# Antibody variants against ammodytoxin C

A phenylalanine on a surface loop of ammodytoxin C lies where the heavy and light chains of this antibody Fv both reach their target. The toxin is a basic phospholipase A2 from the venom of Vipera ammodytes ammodytes. Every structure and effect on binding described here comes from computation, with nothing measured at the bench.

Target sequence: SLLEFGMMILGETGKNPLTSYSFYGCYCGVGGKGTPKDATDRCCFVHDCCYGNLPDCSPKTDRYKYHRENGAIVCGKGTSCENRICECDRAAAICFRKNLKTYNYIYRNYPDILCKEESEKC

Starting antibody: VH: QVQLVQSGAEVKKPGASVKVSCKASGYTFIDYGMNWMRQAPGQGLEWMGWIMAPYGVAKYADKFQGRVTFTLDTSISTAYMELSRLRSDDTAVYYCARGLGKRSPFDYWGQGTLVTVSS VL: DVVMTQSPLSLPVTLGQPASISCRSSQSLVYWFGMILLHWYLQKPGQSPQLLIYKASNRFSGVPDRFSGSGSGTDFTLKISRVEAEDVGVYYCMQSYKYPYTFGQGTKLEIK

Predicted starting complex, target first:
């Protein structure tokens, strides 16, 4: 669920996910359109695509289990949907950590109306 | 302390335009968005849109698209709302209110500006 | 548009008694990371609205702890544990999940 995703992001980045990633760029948050603004926004684009591969799942509400082994995120046993949702969220959390040094505060509340270019295909 | 002080009440005829000002103080004006709401007499609140100082862009509720314009003068920390082609059902108290960013609550409100549209 | 429905629309309360106001949205207001984009305002007589509760359950600075908010999804509640004379006014819920932002119809709280 989005709760586990937020906790993963906090653990990976040290940033508050609500304030730092909820509205970042063109793709972080609900929906998305246009060209990703930077590498962090591209993490969200890829994550949206990952959820798009799960049309019969409920990523926002379906809870999964995970733990950490030596700091690394390990998705636990669950339903097929829960496992696949967990892997989408895991990939995004790792992507955010990888791109922390280019995280740009001007994008954290980026207006939707400035995301007007044609969307990239997944 | 955050303050939003609006311009005084206005009486207009149908077809005219009105421009309401909202002067901000007590915070860094360019870091926040400004929202505009209205409240017809005896009725509830209606969101008209926002303008975001950090980005210089405005979003209008579809109902007002084409009739309302939001602008800023950052040199005097003032936001403006102009509503054109006024009708009698535009009679309302108009409020400005500060928001941190998109989809945020409105933490501080101006005192309101009554605009009366009558023939 | 997201429709916000409040009940009751009129709420007479005896001083010192609890009060409860309901707000229902036509769709879920849960955003990324469980953020709930539902806010409560009070408009006292002759005044502009003031923020009470943001993101469903967080009291704004200076709001007394007798005010609390709860709920998730589509059903939200504002509670006042003991009503005081200064609490008189109209209470509005507002969603900021989807444009246009929309308010409930308001709940007029009165001392009976």
């Amino acid at each position: 669920s989005l709760l586990e995703f937020g906790m993963m992001i906090l653990g990976e980045t040290g940033k508050n996910p609500l304030t730092s990633y909820s509205f970042y760029g063109c793709y972080c948050g609900v929906g998305g359109k246009g060209t990703p603004k930077d590498a962090t926004d591209r993490c969200c684009f890829v994550h949206d695509c990952c959820y798009g591969n799960l049309p019969d799942c409920s990523p926002k509400t379906d809870r999964y289990k995970y733990h950490r082994e030596n700091g690394a995120i390990v998705c636990g046993k669950g339903t097929s949907c829960e496992n696949r949702i967990c892997e989408c969220d895991r990939a995004a959390a790792i992507c955010f950590r990888k791109n922390l040094k280019t995280y740009n505060y001007i994008y954290r509340n980026y207006p939707d109306i400035l995301c007007k270019e044609e969307s990239e295909k997944c | 302390q955050v303050q939003l002080v609006q311009s005084g009440a206005e009486v207009k005829k149908p077809g005219a335009s009105v421009k309401v000002s909202c002067k901000a103080s007590g915070y860094t004006f360019i870091d926040y968005g400004m929202n505009w709401m209205r409240q017809a007499p005896g009725q509830g609140l209606e969101w008209m849109g926002w303008i975001m100082a950090p980005y210089g862009v405005a979003k209008y509720a579809d109902k007002f698209q084409g009739r309302v314009t939001f602008t800023l003068d950052t040199s005097i920390s003032t936001a403006y709302m102009e509503l054109s082609r006024l009708r009698s059902d535009d009679t309302a108290v108009y409020y400005c209110a500060r928001g941190l960013g998109k989809r945020s609550p409105f933490d501080y409100w101006g005192q309101g500006t009554l605009v009366t549209v009558s023939s | 548009d997201v429709v916000m429905t409040q009940s009751p629309l009129s709420l007479p309360v005896t001083l010192g008694q609890p009060a409860s106001i309901s707000c229902r949205s036509s769709q879920s207001l849960v955003y990324w990371f469980g953020m709930i984009l539902l806010h409560w305002y009070l408009q006292k007589p002759g005044q502009s609205p003031q923020l009470l509760i943001y993101k469903a359950s967080n009291r704004f600075s200076g709001v007394p702890d007798r005010f609390s908010g709860s709920g998730s999804g589509t059903d939200f509640t504002l509670k006042i544990s003991r009503v005081e004379a200064e609490d008189v006014g109209v209470y509005y819920c507002m969603q900021s999940y989807k444009y246009p932002y929309t308010f409930g119809q308001g709940t007029k709280l009165e001392i009976k």

Numbering runs sequentially along each chain. Antibody residues are marked heavy-chain or light-chain, and unmarked residues, such as that central Phe23, belong to the toxin. The starting antibody is the first lead.

1. What does light-chain W32Q do? The tryptophan, in CDR-L1, rests against Leu2, Phe5, Cys28, Gly29 and Cys44 and hydrogen-bonds to the Gly29 backbone. Predicted binding is weaker. Glutamine touches only Gly29, suggesting that it fills this largely nonpolar pocket less well, and heavy-chain Lys102 loses its salt bridge to Asp112.

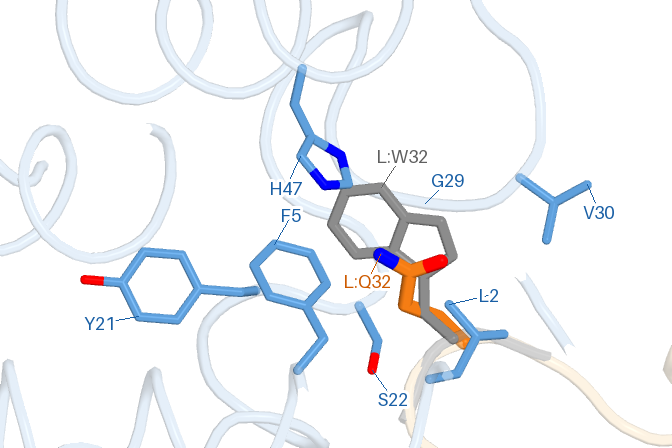
Light-chain W32Q, with the old side chain in gray, the new one in orange and toxin residues, including Leu2, Phe5 and Gly29, in blue. Dashes in these pictures mark polar contacts in a single prediction; some don't hold up in repeat predictions, and the text doesn't count them.

2. How does light-chain W32R fare with heavy-chain P54K and G99Q? Of the replaced residues, only the pocket tryptophan has steady contact with the toxin. The set is expected to hurt. Arginine reaches Cys28 and Gly29 but misses Leu2 and Phe5, a plausible cost, while neither new heavy-chain residue engages the target.

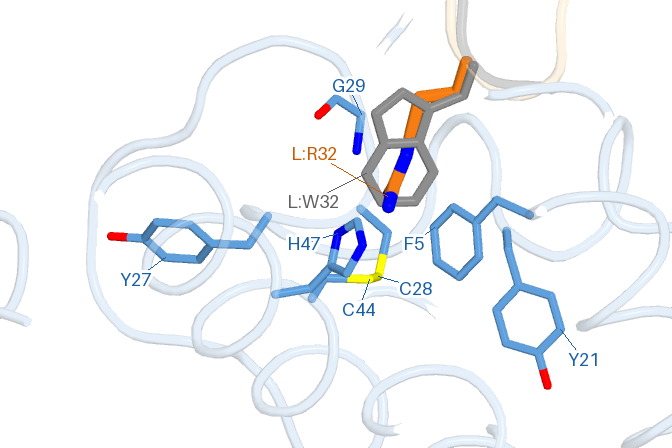
Light-chain W32R beside Phe5, Cys28, Gly29 and Cys44.

3. What if light-chain W32Q is paired with heavy-chain G101N? This changes both the pocket tryptophan and a CDR-H3 glycine that grazes Asn109. Predicted binding is reduced. The asparagine settles against Phe23 and Asn109, but glutamine again keeps only Gly29, and the gains apparently fall short of the losses.

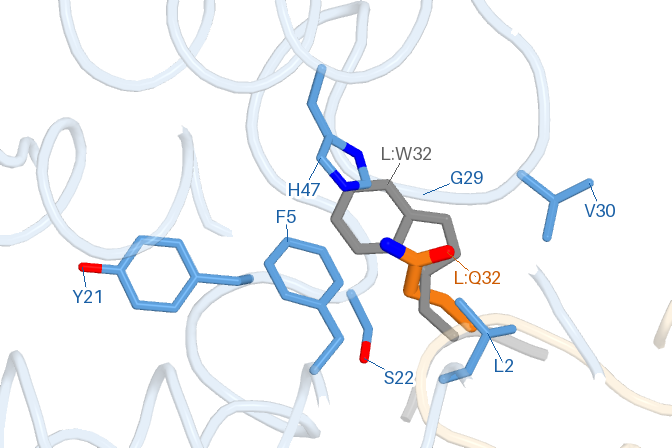
Light-chain W32Q among Leu2, Phe5, Gly29 and Val30.

4. What happens with light-chain W32Y, which puts another aromatic ring where tryptophan spans Leu2, Phe5 and Cys44? This design is expected to be a weaker binder. Tyrosine touches Leu2, Gly29 and Val30 but gives up Phe5, the cysteines and the Gly29 hydrogen bond. The heavy-chain salt bridges to Asp112 also go. Aromatic character alone seems unable to replace tryptophan's shape.

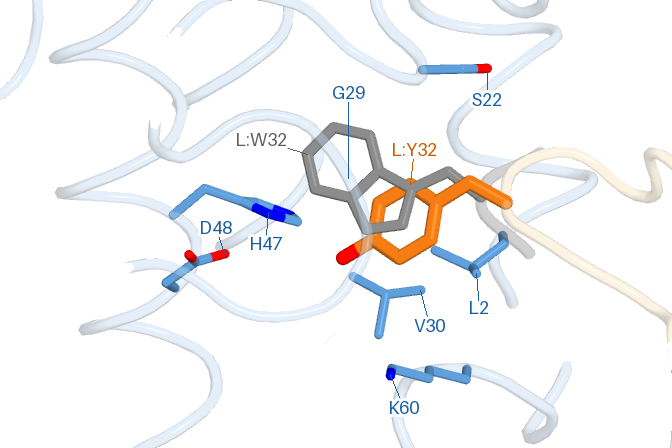
Light-chain W32Y near Leu2, Gly29 and Val30.

5. What about light-chain W32F and Y97L together? The tryptophan fills its pocket, while the CDR-L3 tyrosine only brushes Val30. Predicted binding is far weaker. The antibody cannot be placed reliably on the toxin, so there are no contacts to explain the drop.

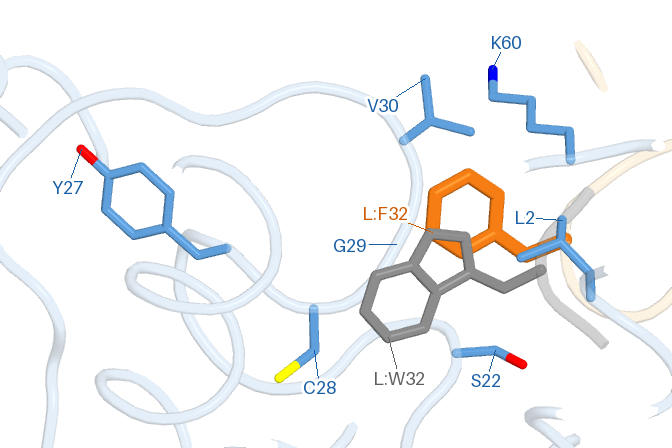
Light-chain W32F with Leu2, Cys28, Gly29 and Val30.

6. How do heavy-chain V57Y and A58Y combine with light-chain Y31V? In CDR-H2, the valine lies on Pro111, Ile113 and Leu114, and the alanine skims Ile113. The light-chain tyrosine covers Ser22, Phe23, Gly29 and Val30 and hydrogen-bonds to the Val30 backbone. These mutations are predicted to destabilize the complex severely. No dependable arrangement emerges, leaving crowding in CDR-H2 and the lost tyrosine as possible causes.

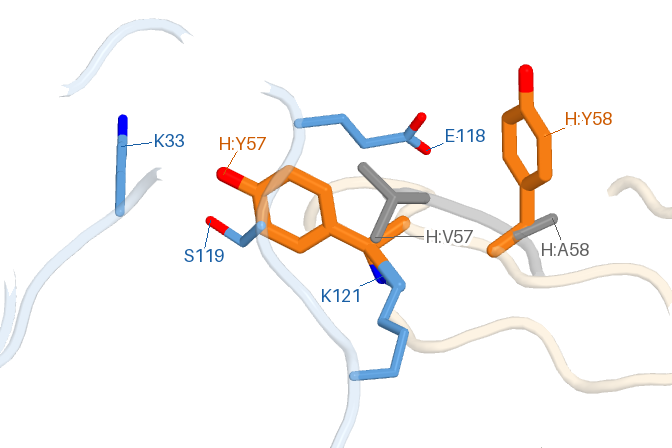
Heavy-chain V57Y and A58Y near Lys33, Glu118, Ser119 and Lys121, with the old antibody overlaid on the new pose.

7. What follows from heavy-chain V57L with light-chain Y31R and F33I? The valine sits by Pro111 and the tyrosine by Phe23. The phenylalanine nestles among Phe5, Gly6, Ile9, Pro17, Leu18, Tyr21 and Ser22. Predicted binding is greatly reduced, and the geometry becomes uncertain. Removing both rings may leave CDR-L1 without an anchor, though no mutation is isolated.

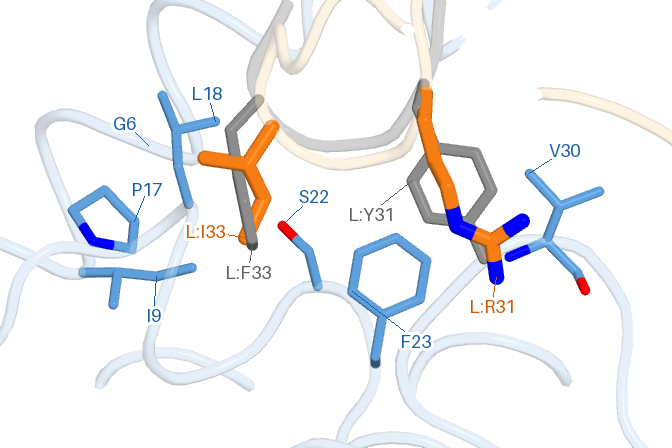
Light-chain F33I and Y31R with Ile9, Leu18, Phe23 and Val30.

8. Does light-chain W32Q behave differently alongside heavy-chain G99S and light-chain Y101F? Unlike the pocket tryptophan, the glycine and tyrosine make no lasting toxin contact. The combination is expected to hurt. Serine and phenylalanine add no contacts of their own, so they probably do too little to offset a glutamine that touches only Gly29.

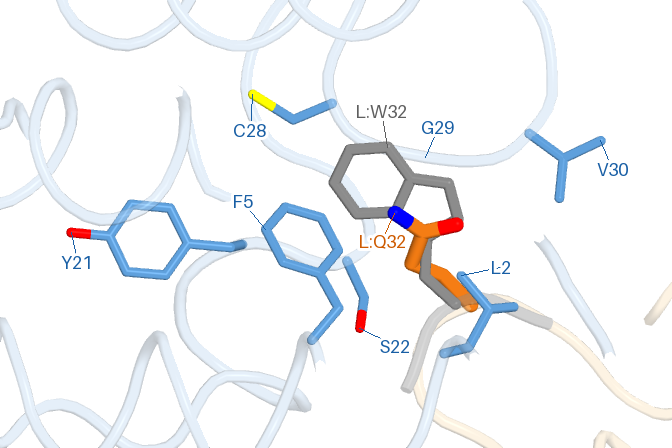
Light-chain W32Q alongside Leu2, Phe5, Cys28 and Gly29.

9. What is the effect of heavy-chain A58P, G101N and R103F? The alanine and glycine lightly touch Ile113 and Asn109, respectively, while the arginine leans on Phe23 and forms a salt bridge with Asp112. This design is expected to be a much weaker binder, and its placement is unresolved. Phenylalanine cannot pair with an acid, and proline may strain CDR-H2, so either could contribute.

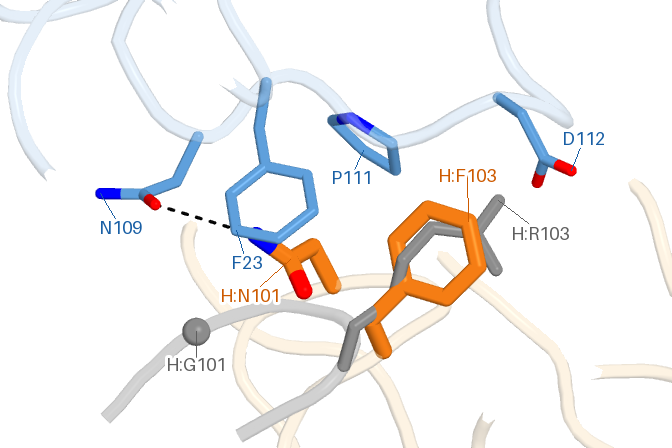
Heavy-chain R103F and G101N near Phe23, Asn109 and Asp112.

10. How does heavy-chain P54K pair with light-chain W32Q? The CDR-H2 proline has no steady partner, whereas the tryptophan reaches Leu2, Phe5 and their neighbors. Predicted binding is slightly improved, and this becomes the current lead. Glutamine still touches only Gly29. Since that mutation was unfavorable alone, the lysine appears responsible, although it makes no steady contact that would explain why.

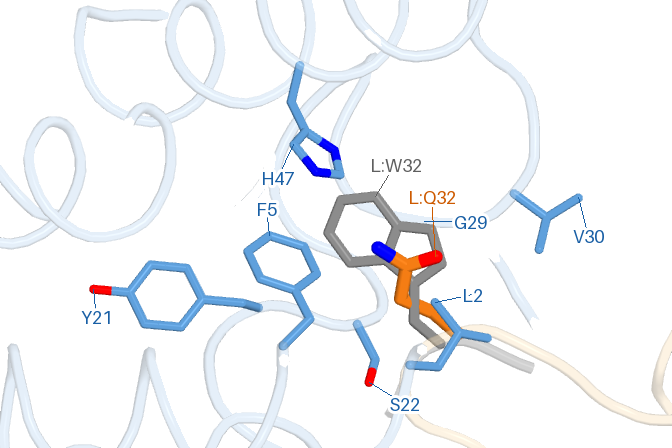
Light-chain W32Q with Leu2, Phe5, Tyr21 and Gly29.

11. What comes of adding heavy-chain G101N and P105Y plus light-chain Y101F? The glycine grazes Asn109, and the other two have no regular contact. Predicted binding is stronger, so all three join the current lead. Asparagine lies against Phe23 and Asn109, while the new rings make no steady toxin contact. Better packing there is a reasonable guess, but the credit belongs to the group.

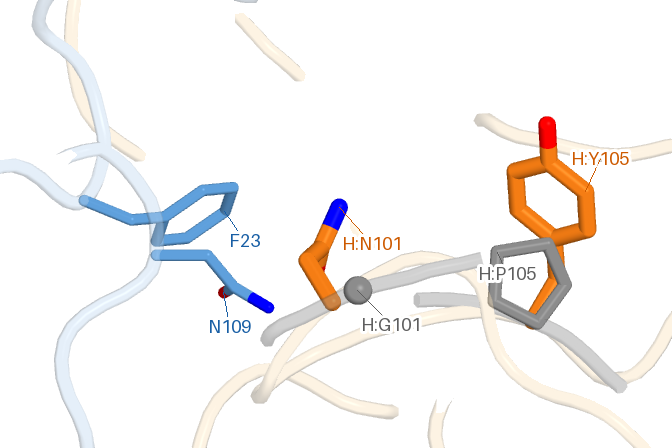
Heavy-chain G101N and P105Y with Phe23 and Asn109.

12. What do light-chain Y31F and M35N do? The tyrosine touches Phe23, Gly29 and Val30, with a hydrogen bond to the Val30 backbone, and the methionine covers Leu18 and Phe23. The pair is predicted to destabilize the complex greatly. No trustworthy structure results, so the lost hydroxyl and the lost nonpolar cover both remain suspects.

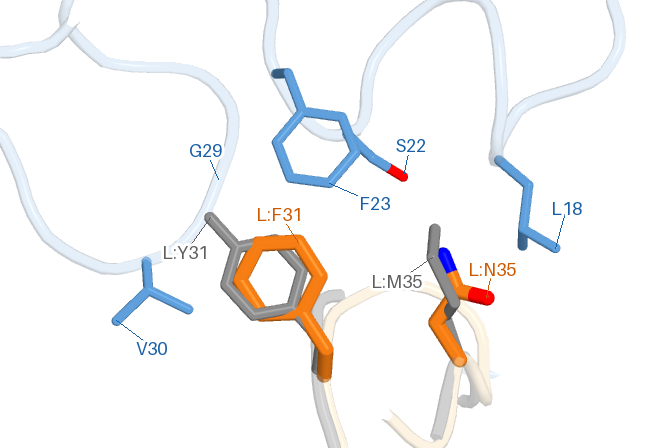
Light-chain Y31F and M35N beside Leu18, Phe23 and Val30.

13. Does heavy-chain G33V matter, at a CDR-H1 glycine with no steady toxin contact? It is expected to help, and it enters the current lead. Valine only brushes Asn109, but heavy-chain Met52 gains contact with that residue as heavy-chain Tyr55 stops packing against it and Ile106. The benefit may come indirectly, through resettling of the neighboring loop.

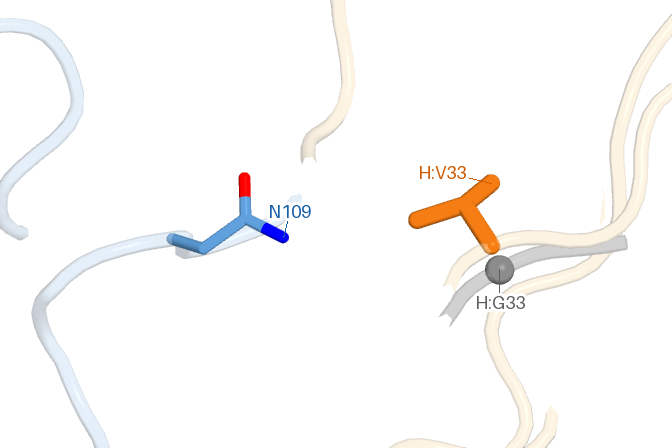
Heavy-chain G33V next to Asn109.

14. What about light-chain F33D, at the ring surrounded by Phe5, Gly6, Ile9, Pro17, Leu18 and Tyr21? Predicted binding is far weaker than for the current lead, with no reliable docking arrangement. A short, charged side chain would probably leave this greasy cavity unfilled and be costly to pull away from water.

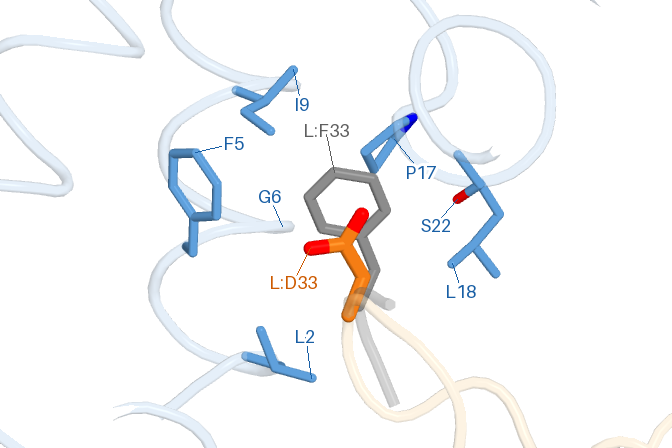
Light-chain F33D among Phe5, Ile9, Pro17 and Leu18.

15. How do heavy-chain G56N and L100K fare with light-chain Q32E? The glycine has no steady contact, the leucine skims Asn109 and the glutamine touches Gly29. Predicted binding is essentially unchanged, so the current lead stays. Glutamate adds contact with Val30, including a modelled backbone hydrogen bond, while heavy-chain Val57 loses Pro111 and light-chain Tyr31 loses Gly29. These shifts may cancel.

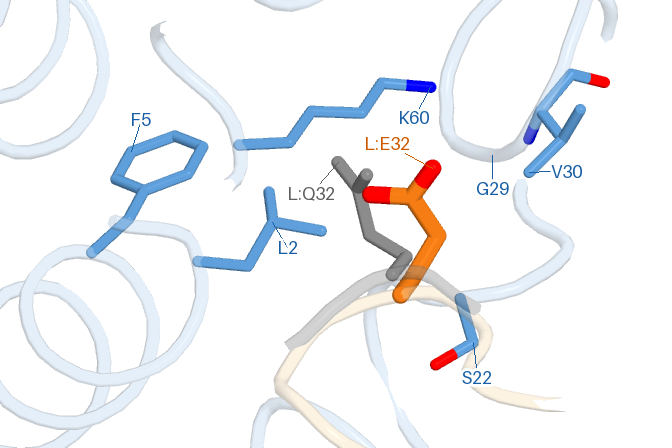
Light-chain Q32E near Gly29, Val30 and Lys60.

16. What results from heavy-chain K102W with light-chain Y31I and F33R? The lysine rests on Phe23, hydrogen-bonds with Asn109 and Tyr110, and pairs with Asp112. The tyrosine bonds to Val30, and the phenylalanine fills its cavity. This design is expected to be a much weaker binder. Tryptophan packs broadly but has no salt bridge, isoleucine lacks the Val30 hydrogen bond, and arginine bonds to the Tyr21 backbone while losing Gly6, Ile9, Pro17 and Leu18. The new contacts seem a poor trade for well-matched chemistry.

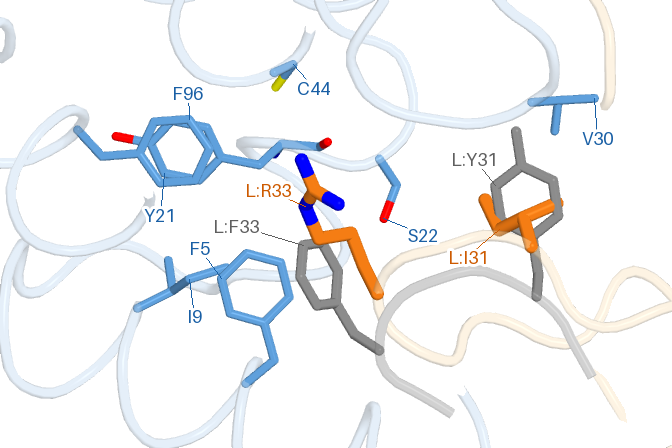
Light-chain F33R and Y31I with Phe5, Tyr21, Ser22 and Val30.

The best overall is design 13, carrying heavy-chain G33V, P54K, G101N and P105Y with light-chain W32Q and Y101F. Its interface is confidently modelled, and its predicted binding is far stronger than that of the starting antibody.

Final antibody: VH: QVQLVQSGAEVKKPGASVKVSCKASGYTFIDYVMNWMRQAPGQGLEWMGWIMAKYGVAKYADKFQGRVTFTLDTSISTAYMELSRLRSDDTAVYYCARGLNKRSYFDYWGQGTLVTVSS VL: DVVMTQSPLSLPVTLGQPASISCRSSQSLVYQFGMILLHWYLQKPGQSPQLLIYKASNRFSGVPDRFSGSGSGTDFTLKISRVEAEDVGVYYCMQSYKYPFTFGQGTKLEIK

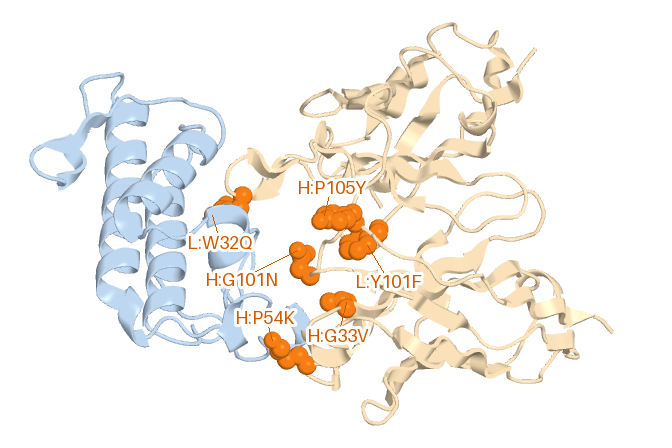
The final complex, with the toxin in pale blue, the antibody in pale orange and side chains that differ from the start as orange spheres.

In the light chain, the predictions favor a nonpolar ring at position 33 for the cavity around Phe5, Ile9 and Leu18. They also favor keeping light-chain Tyr31 for the Val30 backbone and light-chain Met35 over Leu18 and Phe23, though these were changed only in combinations. At light-chain position 32, tryptophan is preferred to glutamine or tyrosine in single swaps, but glutamine is tolerated alongside heavy-chain Lys54.

In the heavy chain, the favored designs lay heavy-chain Met52, Tyr55 and Val57 across the patch around Pro111. They place heavy-chain Asn101 against Phe23 and meet Asp112 with the positive charges of heavy-chain Lys102 and Arg103. Positions at the margin, such as heavy-chain Val33, can also improve predicted binding. The predictions argue against putting charge in the nonpolar cavity, and against combinations that remove light-chain Tyr31 or either salt-bridge partner of Asp112.